Researcher: This site on a BLUF domain-containing protein from Flavobacteriaceae is mostly helical, mixing small and greasy side chains with polar ones beside a charged loop. How does a nanobody cover the greasy parts while satisfying their polar neighbours?

The target: MIFQLTYRSKAVETINSKDLDNILQTARAVNSSLNITGCLVFFNNLFFQLLEGDQNSVTSLFSAIKTDHRHTNVELLVQEPTEDRLFPNWGMAYYPVNDKEVGKPEFEQFKRNLILLSDFSEAKTITEIRFWNEVKKKVLGF

The starting nanobody: QVQLQESGGGLVQAGGSLRLSCAASGNPESFNFMGWYRQAPGKEREFVAAIFWSGVTAYADSVKGRFTISRDNAKNTVYLQMNSLKPEDTAVYYCASILGQYWGQGTQVTVSS

Predicted starting complex, target first:
């Protein structure tokens, strides 16, 4: 049995590329050690994340995430048990700059990669669907 | 302001044991989510172990079965018991919050063959 949750949060205004690299590095290491998979998206000072794995591990990790001073307004959107992982290999998608980068080729490739990932994922649970709907709405402009 | 102070490092023979301690002061919430990272010369810092206030623990594959993380809530102290040490474990060991917000100054562990 896999436990899933998805949340949204707002990064602190002082967040920089070093903070994001640190978050990525520690998230990859800690999640792997707990057998937690998922996807983390960062864009325009917003974080969107889906976490999946053992319920005790996921809820413990989310408790740590909620107290992280590098973001605020942490909003748990959906959580539920499921049979399968959406991201059996850890997914990470972030664009480390603010919305001043809109229209640049690198940003357009980032959006295309997210659209492809979304289209090829077979989201089945409310949690998975909500995660993609948030990302599409806030990052992709749908 | 969170302060993390490591102790217990040193020189030890391969196969030996060592116990690291990390005393935390400042924000009590930071103690709820503590862990250990290490950095060998010329390598990037890597995750070693973490402990959550819930009792959940996590370990890097390279140390599973050899290292044990624990904590003493009354002393705001996290411990790393390192058994069956190998020369590859030689590194500066850093106490840190699990998500990398706060870091100690590090303590040297050297494992001789």

Modeller: Every structure and binding effect here comes from computation, with nothing measured. Numbering is sequential along each chain rather than following an antibody scheme.

Researcher: Which way does predicted binding move with tyrosine in place of the binder's Phe52 and tryptophan in place of Tyr59?

Modeller: Sharply downward. In CDR2, Phe52 rests against the target's Leu34, Ser60 and Leu61, and Tyr59 makes a backbone hydrogen bond to target Ser33. The variant has no reliable placement, and either enlargement could be responsible.

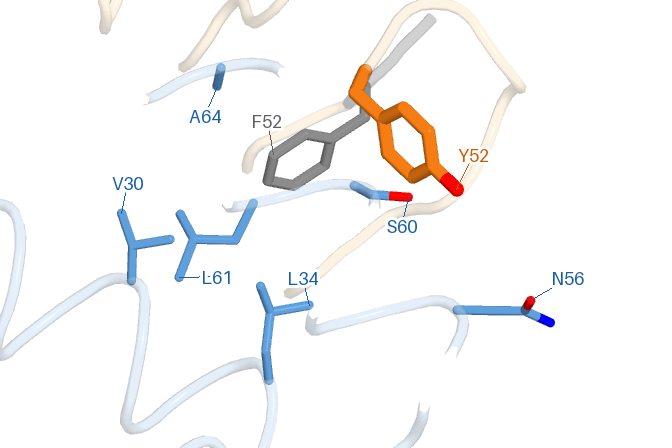
Tyrosine in place of Phe52, overlaid on the earlier pose near Leu34 and Leu61, with the old side chain gray, the new orange and target residues blue. Dashes in these pictures mark polar contacts in a single prediction; some don't hold up in repeat predictions, and the text doesn't count them.

Researcher: If arginine in place of Gly100 were the only difference from the running best, would predicted binding stay the same?

Modeller: No, it would fall steeply. This CDR3 glycine grazes the target's Asn22, Thr26 and Arg70. With arginine, the complex is uncertain; there may be no room for a side chain.

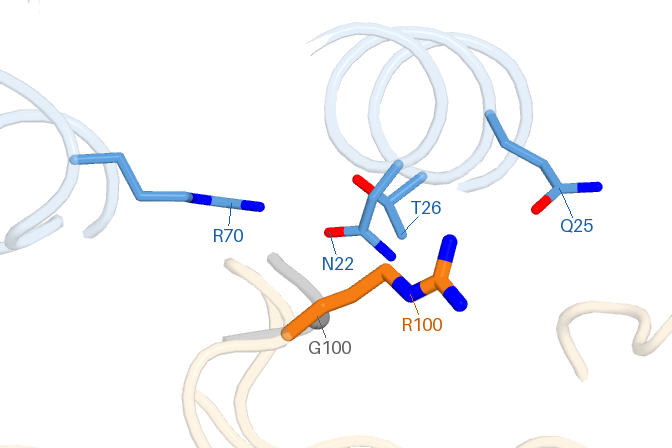
Arginine in place of Gly100, overlaid near target Asn22, Thr26 and Arg70.

Researcher: Is the variant with alanine in place of Ser54 and tryptophan in place of Tyr102 a stronger binder?

Modeller: No, it is predicted to be far weaker, with no dependable pose. Alanine lacks the hydroxyl that CDR2's Ser54 bonds to target Ser60, and tryptophan enlarges the CDR3 ring against target His69. Their effects cannot be separated.

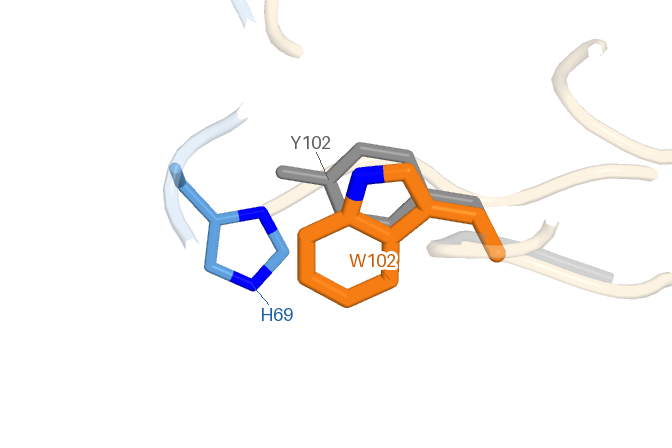
Tryptophan in place of Tyr102, with target His69.

Researcher: Where does valine in place of Phe52 take binding?

Modeller: Far downward in the prediction, leaving the docking unresolved. Valine is still greasy, but probably too short to cover the target's Leu34 and Leu61.

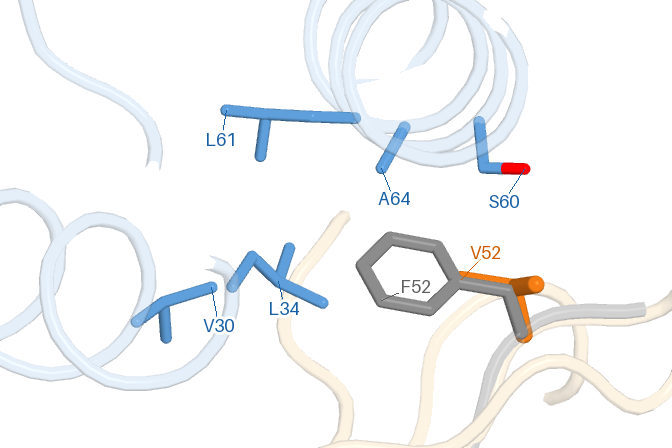
Valine in place of Phe52, overlaid near target Leu34, Ser60 and Leu61.

Researcher: With only aspartate in place of the binder's Phe33, would binding hold steady?

Modeller: No, modelled binding would drop heavily. This CDR1 ring lies on the target's Ser63, Ala64 and Thr67. No clear pose survives, perhaps because a small, charged group covers that surface poorly.

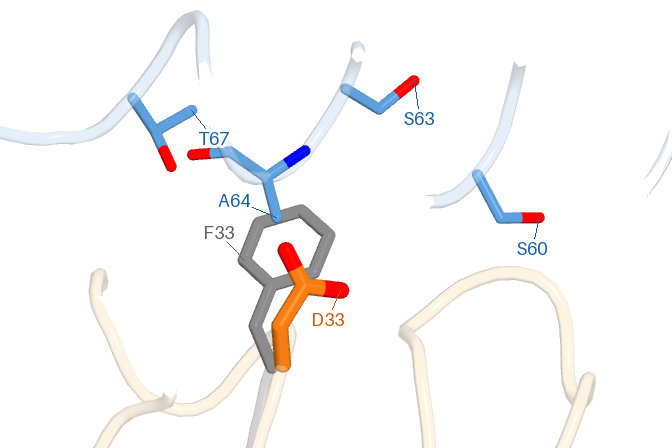
Aspartate in place of Phe33, overlaid near target Ser63, Ala64 and Thr67.

Researcher: Do aspartate in place of Tyr59 and phenylalanine in place of Tyr102 make a stronger binder?

Modeller: No, a much weaker one by prediction, with no settled orientation. Tyr59 bonds to target Ser33 through backbone, which aspartate retains, and phenylalanine keeps a ring for target His69, so the old contacts offer little explanation.

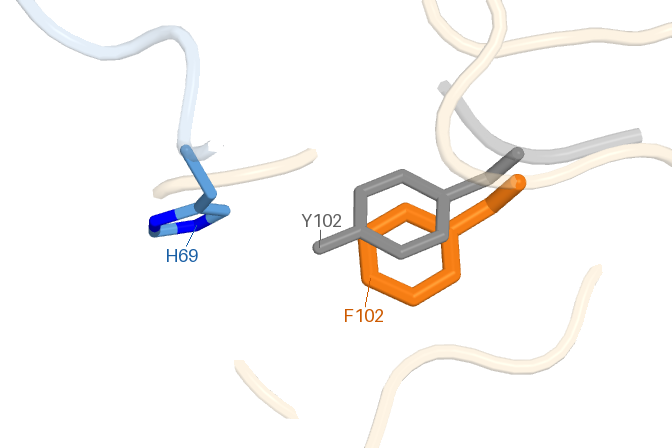
Phenylalanine in place of Tyr102, overlaid near target His69.

Researcher: Which direction does binding take with leucine in place of the binder's Ser30 and tyrosine in place of its Phe33?

Modeller: Upward, as computed, and this becomes the running best. Tyr33 covers the same target Ser63, Ala64 and Thr67, while CDR1 position 30 makes no lasting contact before or after. The contacts don't explain the gain, and neither mutation earns sole credit.

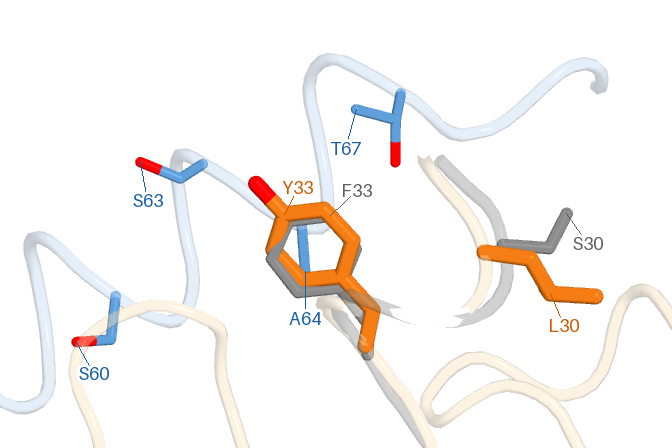
Tyrosine in place of Phe33 and leucine in place of Ser30, with target Ser63, Ala64 and Thr67.

Researcher: If histidine in place of Ala58 were the only further change, would binding remain the same?

Modeller: No, it is expected to decrease greatly. This CDR2 methyl group nestles against the target's Ser33 and Leu34. A ring plausibly crowds them, and the nanobody finds no convincing fit.

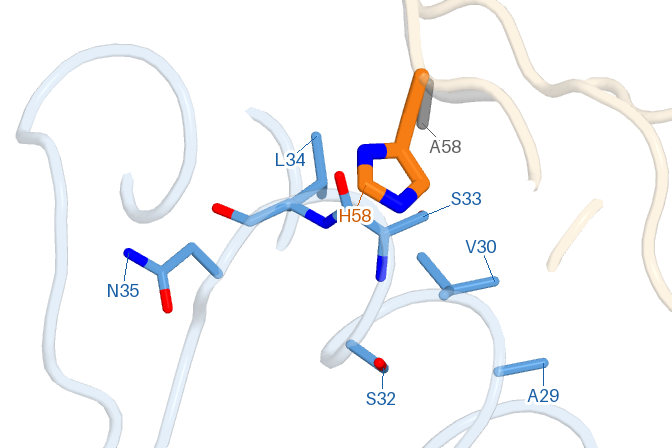
Histidine in place of Ala58, overlaid near target Ser33 and Leu34.

Researcher: Is the variant with serine in place of Gln101 stronger?

Modeller: No, it is predicted to bind about as well, so Gln101 stays. In CDR3, glutamine leans on the target's Asp68 and His69; serine touches His69 and Arg70, with a backbone hydrogen bond to His69. Framework Arg45 also gains a backbone bond to target Gln25. These exchanges apparently balance.

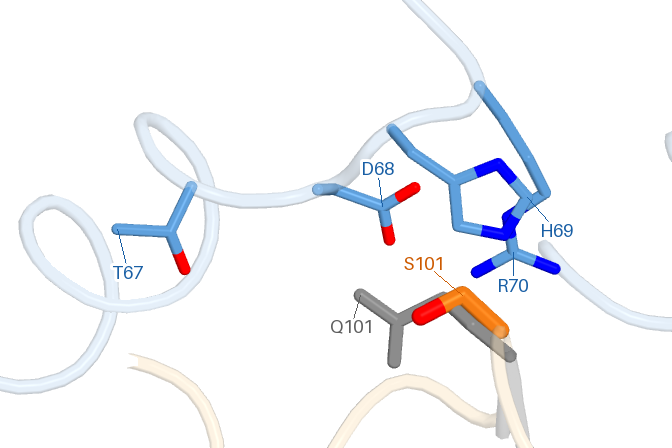
Serine in place of Gln101, with target Asp68, His69 and Arg70.

Researcher: Which way does binding go with glutamine in place of Gly100?

Modeller: Steeply down in the model, with the placement in doubt. Glutamine is neutral, so repulsion from target Arg70 cannot account for both replacements. Tight space or a backbone shape needing glycine could.

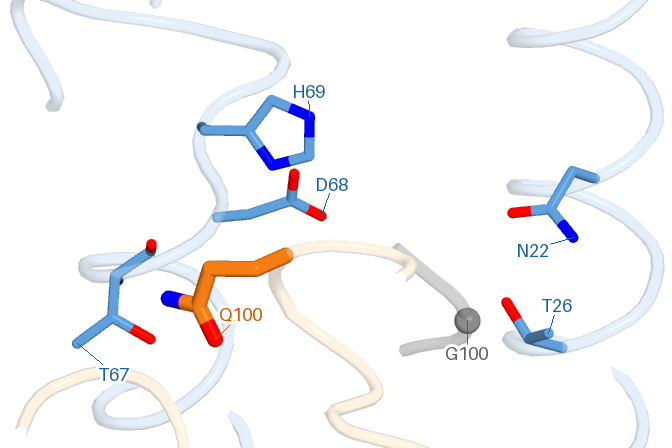
Glutamine in place of Gly100, overlaid near target Asn22, Thr26 and Asp68.

Researcher: Would binding be unchanged with glutamate in place of Ile98 and arginine in place of Tyr102?

Modeller: No, the prediction falls a long way and yields no trustworthy complex. CDR3's Ile98 touches target Val30, and Tyr102 touches target His69. Both become charged, and either could be costly.

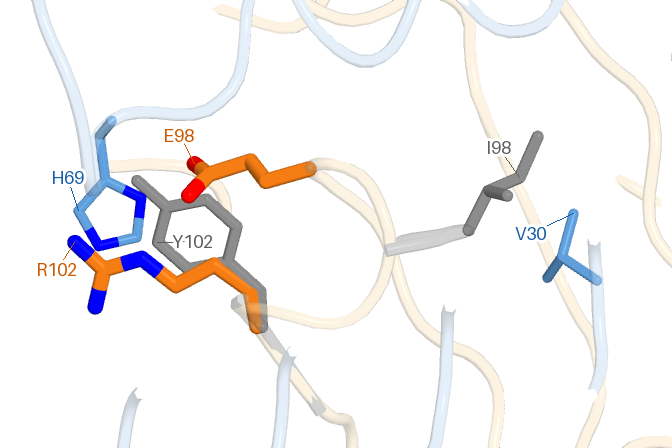
Glutamate in place of Ile98 and arginine in place of Tyr102, overlaid near target Val30 and His69.

Researcher: Does asparagine in place of Phe52 give a stronger binder?

Modeller: No, a far weaker one in the model, without a defined pose. Phe52 now reaches the target's Ala64 as well as Leu34, Ser60 and Leu61. A short amide presumably suits this largely nonpolar patch badly.

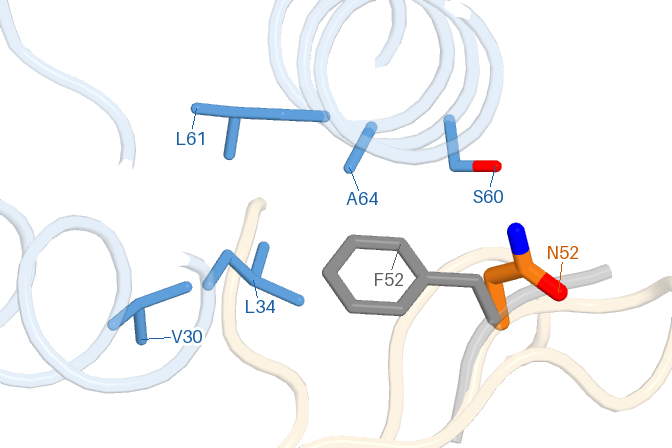
Asparagine in place of Phe52, overlaid near target Leu34, Leu61 and Ala64.

Researcher: Where does binding move with isoleucine in place of the binder's Glu29 and phenylalanine in place of Tyr59?

Modeller: Sharply downward, by computation, and the arrangement becomes unclear. In the running best, CDR1's Glu29 only brushes target Thr67, and Tyr59 only skims target Ser33. Such faint contacts don't explain the loss.

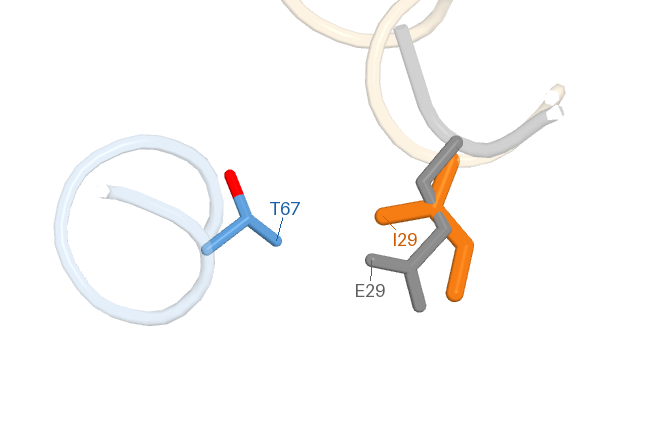
Isoleucine in place of Glu29, overlaid near target Thr67.

Researcher: If methionine in place of Phe52 and phenylalanine in place of Tyr59 were the only differences, would binding hold?

Modeller: No, predicted binding would plunge, with no credible docking. Flexible methionine may match the target's leucines less well than a flat ring, but the Tyr59 mutation also appears in the previous loss, so blame is uncertain.

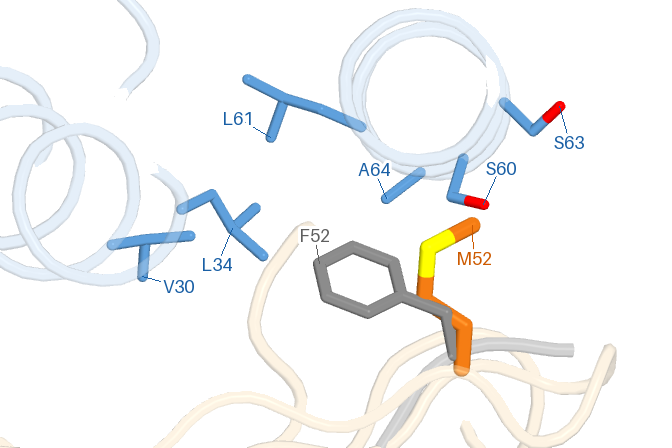
Methionine in place of Phe52, overlaid near target Leu34, Leu61 and Ala64.

Researcher: Is the variant with tyrosine in place of Phe52 and aspartate in place of Gly100 stronger?

Modeller: No, it is computed to be much weaker and cannot be placed reliably. A hydroxyl may intrude on the target's leucine patch, or aspartate may crowd the glycine's spot, despite a charge that could complement target Arg70.

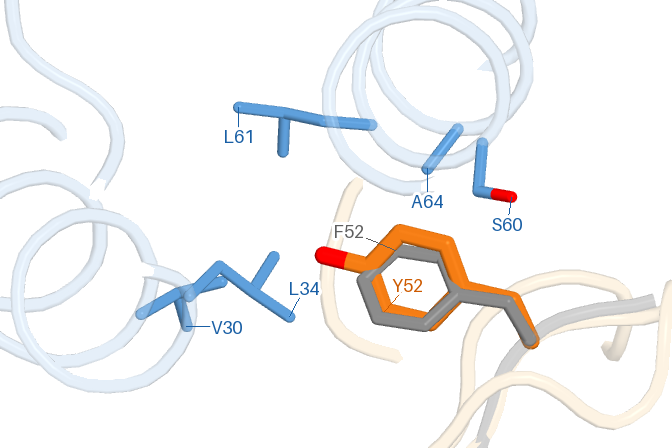
Tyrosine in place of Phe52, overlaid near target Leu34, Leu61 and Ala64.

Researcher: Which direction does binding move with serine in place of Ile98?

Modeller: Upward in the prediction, and the mutation is kept. Isoleucine lies on target Val30, whereas serine just grazes the target's Thr67, Asp68 and Arg70. Elsewhere, the binder's Glu29 gains a backbone hydrogen bond to target Thr67, its Leu30 meets target His69, and its Asn32 meets target Ser63. Its Tyr33 leaves target Ser63 and Ala64, and framework Tyr37 leaves target Thr26. The smaller residue seems to let the interface resettle.

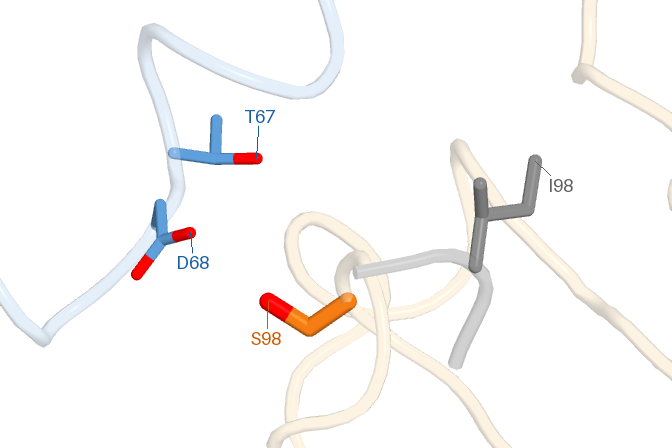
Serine in place of Ile98, with target Thr67 and Asp68 and the old binder laid onto the new pose.

Researcher: Which design is best overall?

Modeller: The one carrying Leu30, Tyr33 and Ser98. It is predicted to bind far better than the start, though its interface is only moderately certain.

Its sequence: QVQLQESGGGLVQAGGSLRLSCAASGNPELFNYMGWYRQAPGKEREFVAAIFWSGVTAYADSVKGRFTISRDNAKNTVYLQMNSLKPEDTAVYYCASSLGQYWGQGTQVTVSS

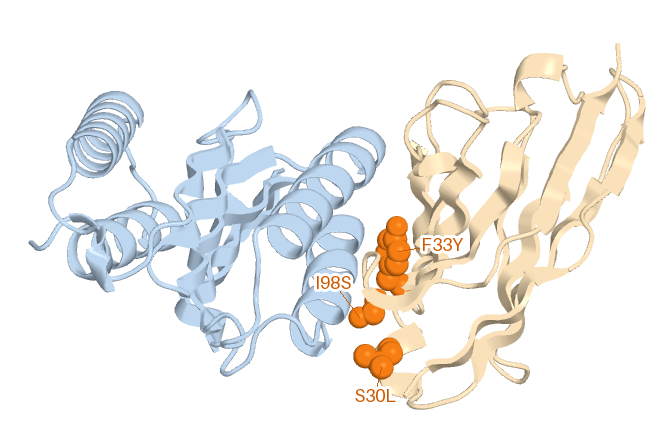
The whole final complex, target pale blue and binder pale orange, with side chains that differ from the start as orange spheres.

Researcher: So what does this target want from a binder?

Modeller: In CDR2, the predictions favor phenylalanine at 52 over the target's Leu34, Leu61 and Ala64, with a small Ala58 alongside and Ser54 bonding to target Ser60. In CDR1 they favor Leu30 together with an aromatic at 33, whose ring ends up on target Val30.

In CDR3 they favor serine over isoleucine at 98, glycine at 100, and glutamine or serine at 101. Gln101 and Tyr102 end up hydrogen bonding to the target's loop around His69. Leu99, against the target's Ala64 and Ile65, and framework Phe47, against its Ala29 and Val30, supply greasy contacts but are never varied.

They argue against replacing Phe52, adding bulk at 58 or 100, or putting aspartate at 33. Ser54, Tyr59 and Tyr102 are safest retained, though each changes only in paired mutations.